The target is an XRE family transcriptional regulator from Massilia, possibly a single domain of it: MSTTTTDRKFVTIDVNNPAYNVGELLDTVMAKLAVKNDAALSRELGVSPTIVSNIRNVKVALSAAMMIRIHDVADMSITTIRSFLIAPPK

The starting binder is an antibody Fv, with its heavy chain (HC) and light chain (LC) each numbered sequentially: VH: EVQLVQSGAEVKKPGESLKISCKGSGYNFIIYMIGWVRQMPGKGLEWMGIIRVFDSETRYSPSFQGQVTISADKSITTAYLQWSSLKASDTAMYYCARDRYRNGIWYFDLWGQGTLVTVSS VL: DIVMTQTPLSSPVTLGQPASISCRSSQSVTDDDGDSYLSWLQQRPGQPPRLLIYEGSKRFSGVPDRFSGSGAGTDFTLKISRVEAEDVGVYYCMQTYTGPWTFGGGTKVEIK

The two are predicted to dock like this:
């Protein structure tokens, strides 16, 4: 339920890891919110379109604050959000 | 290798129950959706429904609503299609497929090998 | 439900010659931005379907460039510029514009 398979309190997101699938995360959020593009997604998340573009193009890492926004706006658990960004457990 | 591997062929009698499986491997199974497609002998493809694996949200084609159950077990990266009481008309090939949403558009980009279900008295 | 109608039902083709498959939908599957929710699938004999074309015209990874998709609105076409022996099979269009998602009836391509 609230558990993670890694049981880590502090996680550094490694954008260079092959398991870092931030594009899939953003697309999943768009599908849940029934919006078509990053501009519409940025309005739903309450951030500028530049922030969303930079996250998608991996110019910046997805921040903890953005994970919380996604959790609140898209009704996705933090565990689910992290599963797009870190390797699955063994 | 990225694949969906389905359970083996089934031979059943009318009225029996059945649960067939679709196991994803080589990719992060839980972040995608799995759809089920029926192909009756010598016929075309019919979309049966879809499940979003991470929260089990399921949508059915109206033609299959109440006729089958779609479910998933994310701990073993497996989706299921289940009948409580098979009919002879359920004789068909059943495919699972990974469905993904990209740029606002859904498409099936990875398909299982199919499970042949034969229901005869 | 959106009804997808494919023609022809069967397309016997001489090796190396083109094939053309039509898909017509009962209502537009192209949105106001001009994006088409139309895919083409290939099912070789005894094999599962595989994706060829998505968004009406975009070739999926690994699909040869002899396959092309075109069209918008209610009318879509899949073309094979030079049919090869490996292209034998049944081709389906599929719409994902509105639920339930629906397929065309299929077009069988065979070598004559």
């Amino acid at each position: 339920m609230s558990t993670t398979t890694t049981d880590r309190k502090f996680v550094t997101i490694d954008v260079n890891n092959p398991a870092y699938n931030v594009g899939e995360l953003l697309d999943t959020v768009m599908a849940k919110l029934a919006v078509k593009n990053d501009a519409a997604l940025s309005r739903e998340l309450g951030v500028s379109p530049t922030i969303v573009s930079n996250i998608r193009n991996v110019k910046v890492a997805l921040s903890a604050a953005m994970m919380i926004r996604i959790h609140d706006v898209a009704d996705m658990s933090i565990t689910t959000i992290r599963s797009f960004l870190i390797a699955p457990p063994k | 290798e990225v694949q969906l591997v389905q359970s083996g062929a089934e031979v059943k009698k009318p009225g029996e129950s059945l649960k067939i499986s679709c196991k994803g491997s080589g990719y992060n199974f839980i972040i995608y959706m799995i759809g089920w497609v029926r192909q009756m002998p010598g016929k075309g493809l019919e979309w049966m429904g879809i499940i979003r694996v991470f929260d089990s949200e399921t949508r059915y084609s109206p033609s299959f609503q109440g006729q089958v159950t779609i479910s998933a077990d994310k701990s073993i990266t497996t989706a299921y299609l289940q009948w409580s009481s098979l009919k002879a008309s359920d004789t068909a090939m059943y495919y699972c497929a990974r469905d993904r949403y990209r740029n606002g558009i859904w498409y099936f980009d990875l398909w299982g090998q199919g499970t042949l279900v034969t229901v005869s008295s | 439900d959106i009804v997808m109608t494919q023609t022809p039902l069967s397309s016997p083709v001489t090796l190396g010659q083109p094939a053309s498959i039509s898909c017509r939908s009962s209502q537009s599957v192209t949105d106001d931005d001009g994006d088409s929710y139309l895919s083409w699938l290939q099912q070789r004999p005894g094999q599962p379907p595989r994706l060829l074309i998505y968004e009406g015209s975009k070739r999926f990874s690994g699909v040869p460039d002899r396959f092309s998709g075109s069209g918008a609105g209610t009318d879509f076409t899949l073309k094979i510029s030079r049919v090869e022996a490996e292209d034998v099979g049944v081709y389906y269009c599929m719409q994902t514009y509105t639920g339930p998602w629906t397929f065309g009836g299929g077009t069988k391509v065979e070598i004559k």

All structures and binding outcomes here are computed predictions rather than measurements.

What does the mutation HC W106Y, in CDR-H3, do to the starting design?

The modelled interaction stays about the same. The tryptophan rests against target A31, whereas the smaller tyrosine only grazes it, and a salt bridge between HC R102 and target E24 also disappears. Neither loss seems to cost much. With nothing gained, the starting design remains the parent sequence, the best so far and the basis of the next candidate.

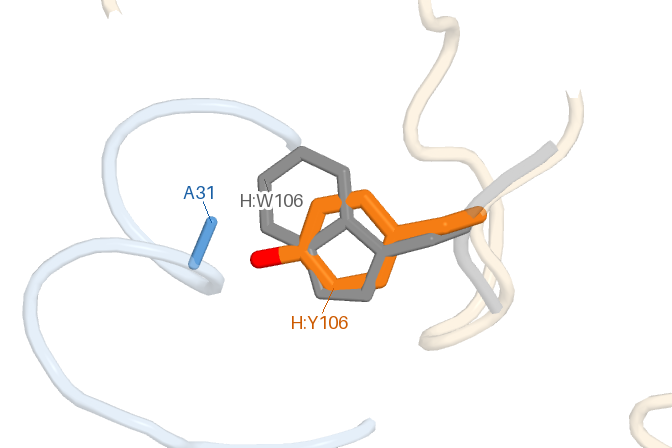
HC W106Y beside target A31, with the old side chain in gray, the new one in orange and target residues in blue. In every panel, a dashed line is a polar contact in that particular model; a bond that most other predictions lack is treated as absent in the text.

How does a candidate with HC M33Y, in CDR-H1, compare?

Its modelled interaction is stronger, and it becomes the parent sequence. The methionine has no lasting contact with the target, while the tyrosine just reaches T28 and A31 on a target helix. A rigid aromatic ring may fill the space beside that helix better than a flexible chain, although the new contact is light.

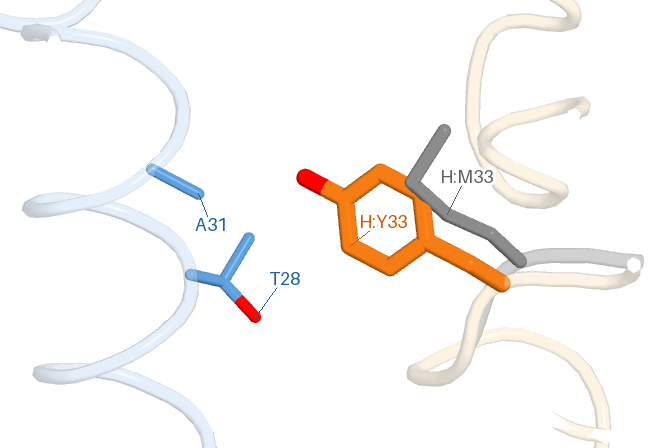
HC M33Y with target T28 and A31.

What if the same position takes a leucine, HC Y33L?

The modelled interaction gets weaker, so the tyrosine stays. Leucine gives up the light contact with target T28 and A31 and finds no other. Since neither leucine nor methionine engages the helix, hydrophobicity alone appears insufficient, and the reach or shape of tyrosine probably matters.

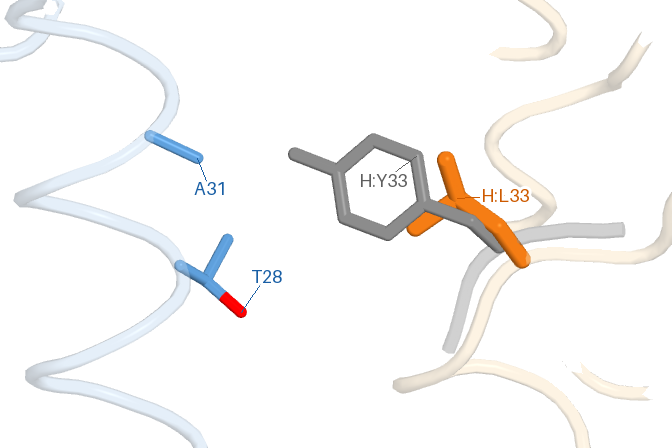
HC Y33L with target T28 and A31.

What follows from HC I31R, also in CDR-H1?

This mutation makes the modelled interaction much weaker. In the parent sequence, the isoleucine nestles against target N21, E24 and F84. With arginine there is no reliable placement of the antibody, so new contacts cannot be described. A long, charged side chain plausibly fits poorly where a compact hydrophobic one meets a phenylalanine, even with an acidic residue nearby.

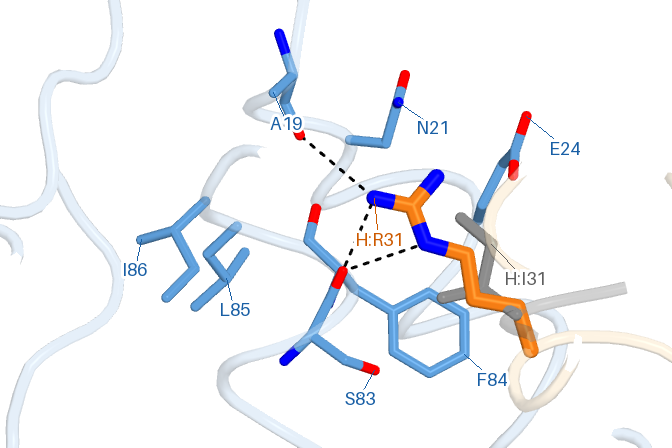
HC I31R among target residues including N21, E24, S83 and F84.

How does the CDR-H3 mutation HC G104W fare?

The modelled interaction weakens sharply. The glycine forms a hydrogen bond from its own backbone to that of target K36, while the tryptophan candidate has no dependable bound arrangement. Backbone pairing brings two chains close together, and a large side chain may prevent that approach or disfavor the loop shape it requires.

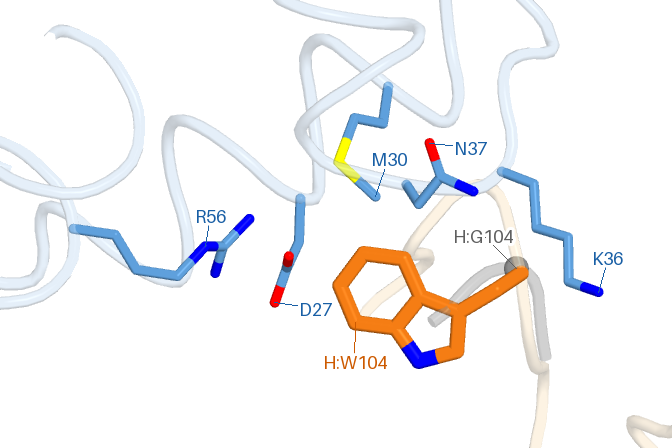
HC G104W laid onto the pose of the parent sequence, with target D27, M30, K36, N37 and R56.

One residue earlier in the loop, what is the effect of HC N103D?

A much weaker modelled interaction results. The asparagine only brushes target K36, and with aspartate the position of the antibody becomes uncertain. So slight a contact does not explain the loss. One possibility is that LC D31, D33 and D35, which already pair with that lysine, make further negative charge unfavorable. Another is that the asparagine helps shape the loop.

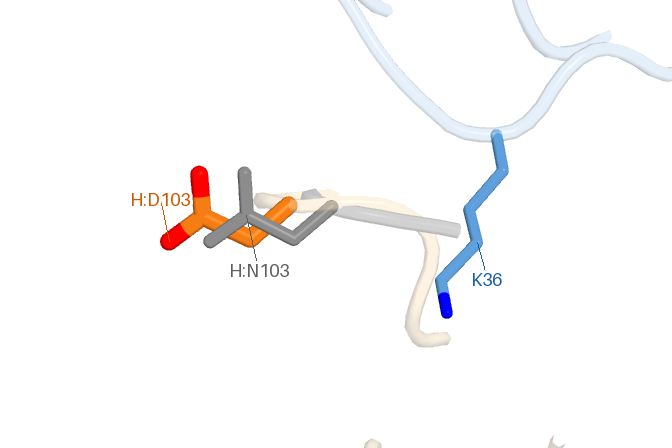
HC N103D superimposed on the pose of the parent sequence, near target K36.

Back in CDR-H1, what does HC I30E do?

The modelled interaction gets stronger, and the mutation joins HC M33Y in the parent sequence. The isoleucine lies against target S83, whereas the glutamate makes only glancing contact with it in this candidate, so the contacts do not account for the gain. A polar side chain may simply be more comfortable than a hydrophobic one beside this serine.

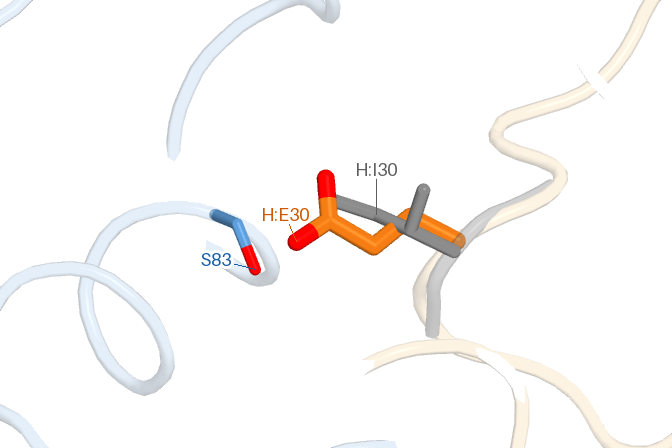
HC I30E next to target S83.

What happens with HC N103W in CDR-H3?

The candidate's modelled interaction is far weaker. The asparagine's faint contact with target K36 gives way to a complex too uncertain to interpret. Aspartate and tryptophan differ greatly in size and charge, yet both fare badly here, which suggests that asparagine itself matters, perhaps for the loop conformation beside HC G104.

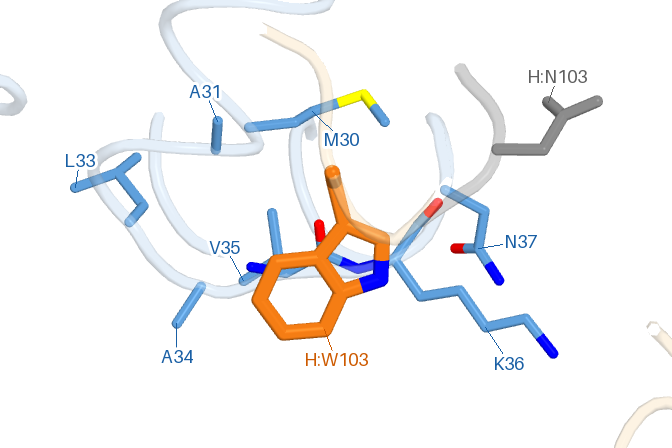
HC N103W laid onto the pose of the parent sequence, with target residues including M30, A31, V35 and K36.

How does HC Y32N, in CDR-H1, change matters?

It greatly weakens the modelled interaction. In the parent sequence the tyrosine leans on target E24, which the shorter asparagine hardly reaches. Elsewhere, HC N28 loses its packing against target P88, and HC F54 gains contact with target K32. The ring may therefore both cover the glutamate and help seat CDR-H1.

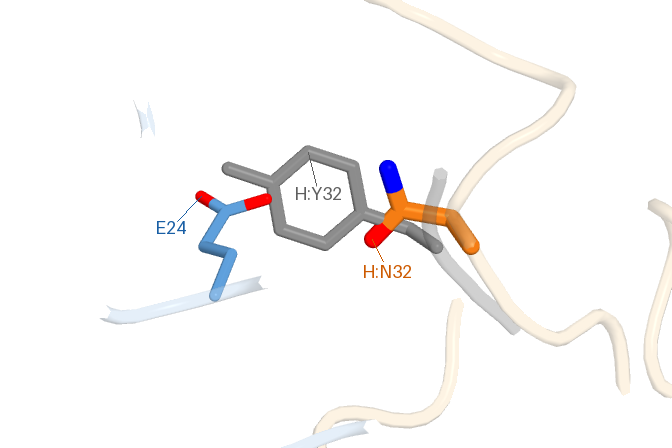
HC Y32N beside target E24.

What comes of exchanging one acidic residue for the other with HC E30D?

The modelled interaction becomes much weaker, and the glutamate is kept. Aspartate is shorter by one methylene and loses even the light touch on target S83. Negative charge alone evidently does not reproduce the benefit of glutamate. Length or backbone preference may contribute, but the visible change is small for so large an effect.

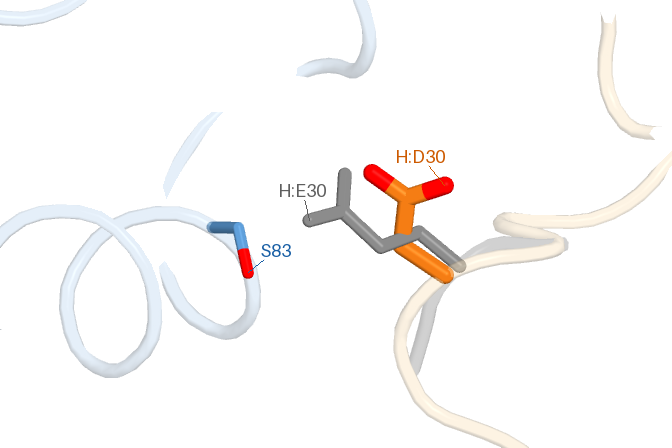
HC E30D next to target S83.

And what of the opposite exchange, HC D109E, near the end of CDR-H3?

Here too the modelled interaction is much weaker. The aspartate has no persistent contact with the target, yet the glutamate candidate cannot be placed with any certainty. Direct contacts offer no explanation. An aspartate at the base of CDR-H3 often helps organize the loop, and extra length could disturb that role.

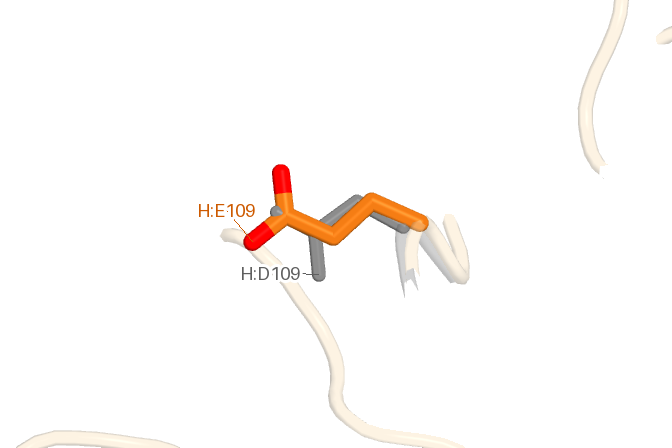
HC D109E laid onto the pose of the parent sequence, with no target residue close enough to draw.

In CDR-H2, how does HC D55A turn out?

The modelled interaction weakens by a wide margin. This aspartate forms a salt bridge with target K32 in the starting design, though it only skims that lysine in the current parent sequence. Alanine leaves no well-defined complex. Because HC R52 also lies close to target K32, the carboxylate may help offset their positive charges.

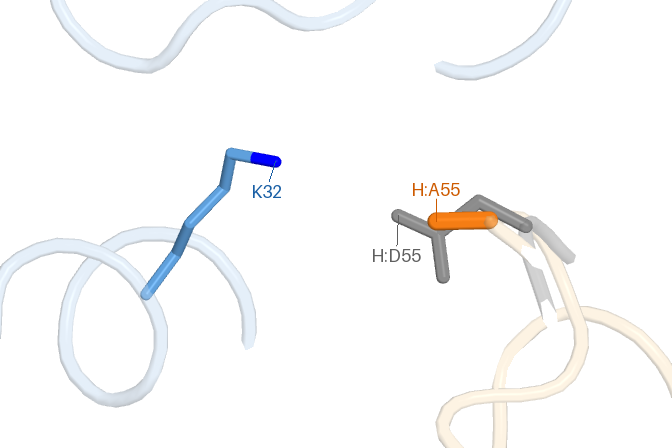
HC D55A with target K32.

What is the result of HC D99T, at the start of CDR-H3?

The modelled interaction gets much stronger, and this candidate becomes the parent sequence, retaining HC M33Y/I30E. Neither aspartate nor threonine makes sustained contact with the target, so the effect is presumably indirect. Replacing a charge at the loop's base with a neutral, branched side chain might help position HC R100 and Y101, which do meet the target.

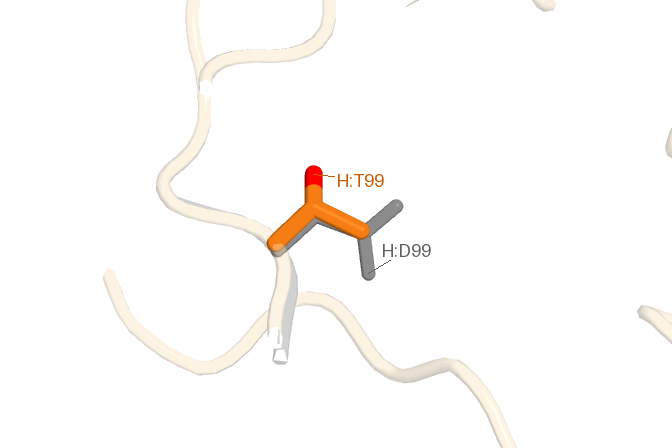
HC D99T, with no target residue near enough to be shown.

How does the new parent sequence respond to HC R52N in CDR-H2?

Its modelled interaction becomes far weaker. The arginine lies against target K32 despite their like charges, and asparagine keeps only a marginal contact. That lysine gains packing from HC F54 and a salt bridge with HC E57, but these do not compensate. The arginine's packing, or its support of the loop, seems to outweigh the repulsion.

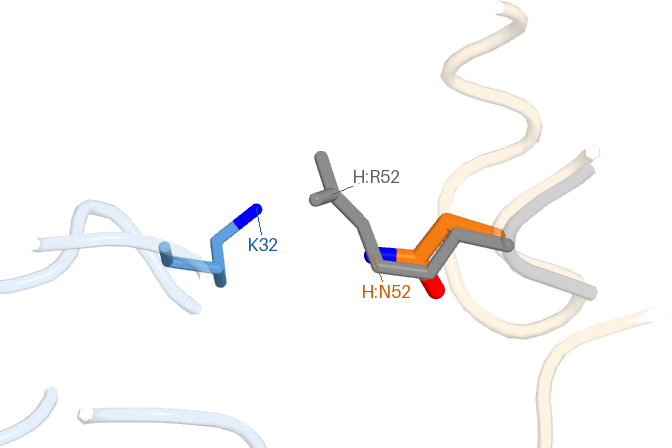
HC R52N beside target K32.

What does HC G104D do in CDR-H3?

It leaves the modelled interaction much weaker. Glycine pairs with the backbone of target K36, and although aspartate could in principle attract the lysine, no trustworthy binding geometry emerges. Together with the tryptophan candidate, this suggests that the position needs the small size or backbone freedom of glycine.

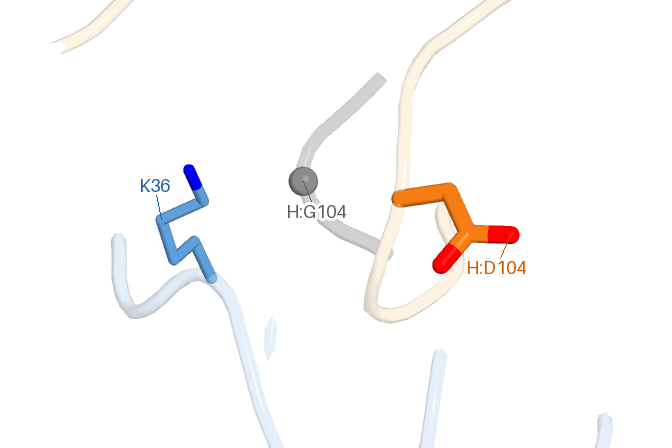
HC G104D superimposed on the pose of the parent sequence, near target K36.

How does a change of aromatic ring in CDR-H3, HC Y101W, play out?

The modelled interaction is greatly weakened. Tyrosine sits against target M30 and A31 and forms a hydrogen bond to the backbone of target V35. Tryptophan spreads across target D27, M30, A31, V35 and K36 but lacks that bond. Broader contact apparently cannot replace a well-placed polar group.

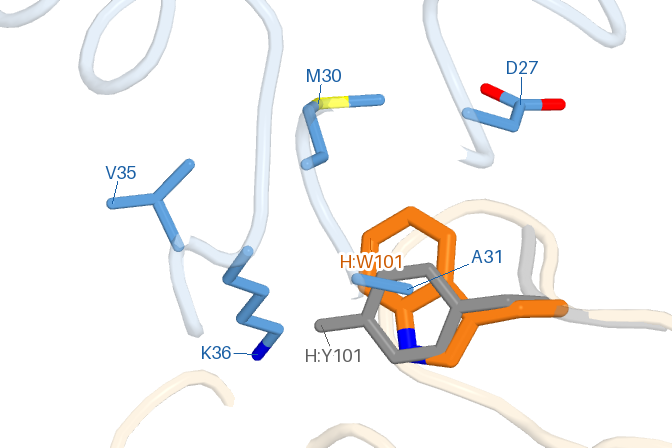
HC Y101W with target D27, M30, A31, V35 and K36.

What about an aliphatic side chain there, HC Y101L?

Again the modelled interaction gets much weaker, this time without a reliable bound structure. Leucine is hydrophobic, but it has neither a ring to lay on target M30 and A31 nor a hydroxyl for the backbone of target V35. Both replacements are consistent with a need for tyrosine's combination of packing and hydrogen bonding.

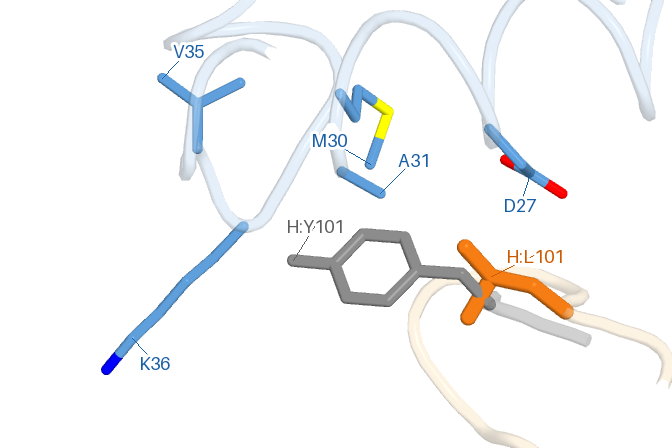
HC Y101L with target D27, M30, A31, V35 and K36.

How does a candidate carrying HC Y32V in CDR-H1 perform?

Its modelled interaction is far weaker than that of the parent sequence. Valine loses the tyrosine's contact with target E24, and a new salt bridge between HC E30 and target R8 does not make up for the change. Smaller side chains, polar and hydrophobic alike, do poorly here, which points to the reach and flat surface of the ring.

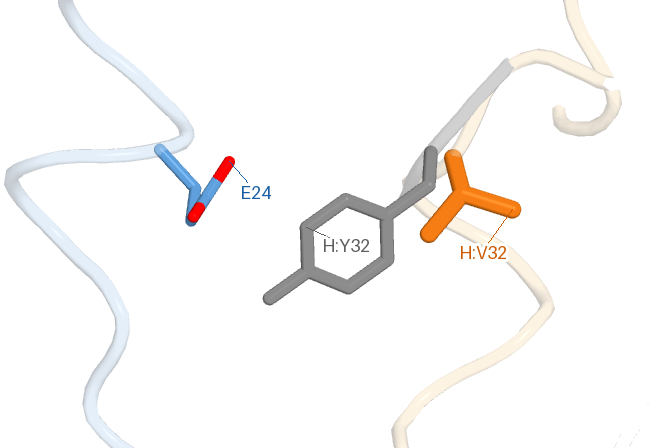
HC Y32V beside target E24.

The best design overall carries HC I30E/M33Y/D99T and has a much stronger modelled interaction than the start, with a confidently predicted interface. Its sequence is: VH: EVQLVQSGAEVKKPGESLKISCKGSGYNFEIYYIGWVRQMPGKGLEWMGIIRVFDSETRYSPSFQGQVTISADKSITTAYLQWSSLKASDTAMYYCARTRYRNGIWYFDLWGQGTLVTVSS VL: DIVMTQTPLSSPVTLGQPASISCRSSQSVTDDDGDSYLSWLQQRPGQPPRLLIYEGSKRFSGVPDRFSGSGAGTDFTLKISRVEAEDVGVYYCMQTYTGPWTFGGGTKVEIK

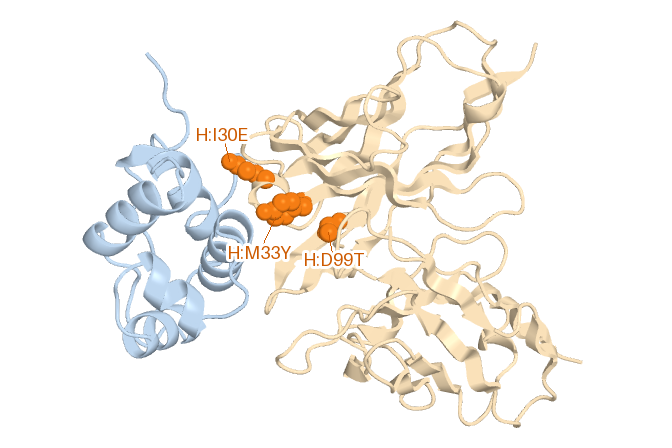
The whole final complex, with the target in pale blue, the binder in pale orange and the side chains of HC I30E/M33Y/D99T as orange spheres.

Against this target, the predictions favor hydrophobic and aromatic side chains on the helical surface. HC I31 meets target N21, E24 and F84, HC F54 covers target T28, M76, T80 and F84, and HC Y32 lies on target E24. Tyrosine is the preferred residue among those tried at HC 33, and especially at HC 101, where it combines packing with a bond to the target backbone. HC 106, beside target A31, accepts either tryptophan or tyrosine.

Polar contacts complete the predicted interface. Target K36 pairs with the backbone of HC G104 and forms salt bridges with LC D31, D33 and D35, while HC R100 pairs with target E24 and HC N28 bonds to the backbone of target S83. Of these binder residues, only the glycine is tested by mutation. The predictions also favor keeping HC R52 and D55, along with glutamate at HC 30, threonine at HC 99, asparagine at HC 103 and aspartate at HC 109, although several of these touch the target little or not at all.

The predictions disfavor arginine at HC 31, small side chains at HC 32, and replacing HC Y101 or G104. They also caution against judging a mutation by charge or contact area alone, since adding a complementary charge, removing a like charge and widening a contact can each weaken the modelled interaction when a well-fitting residue is lost.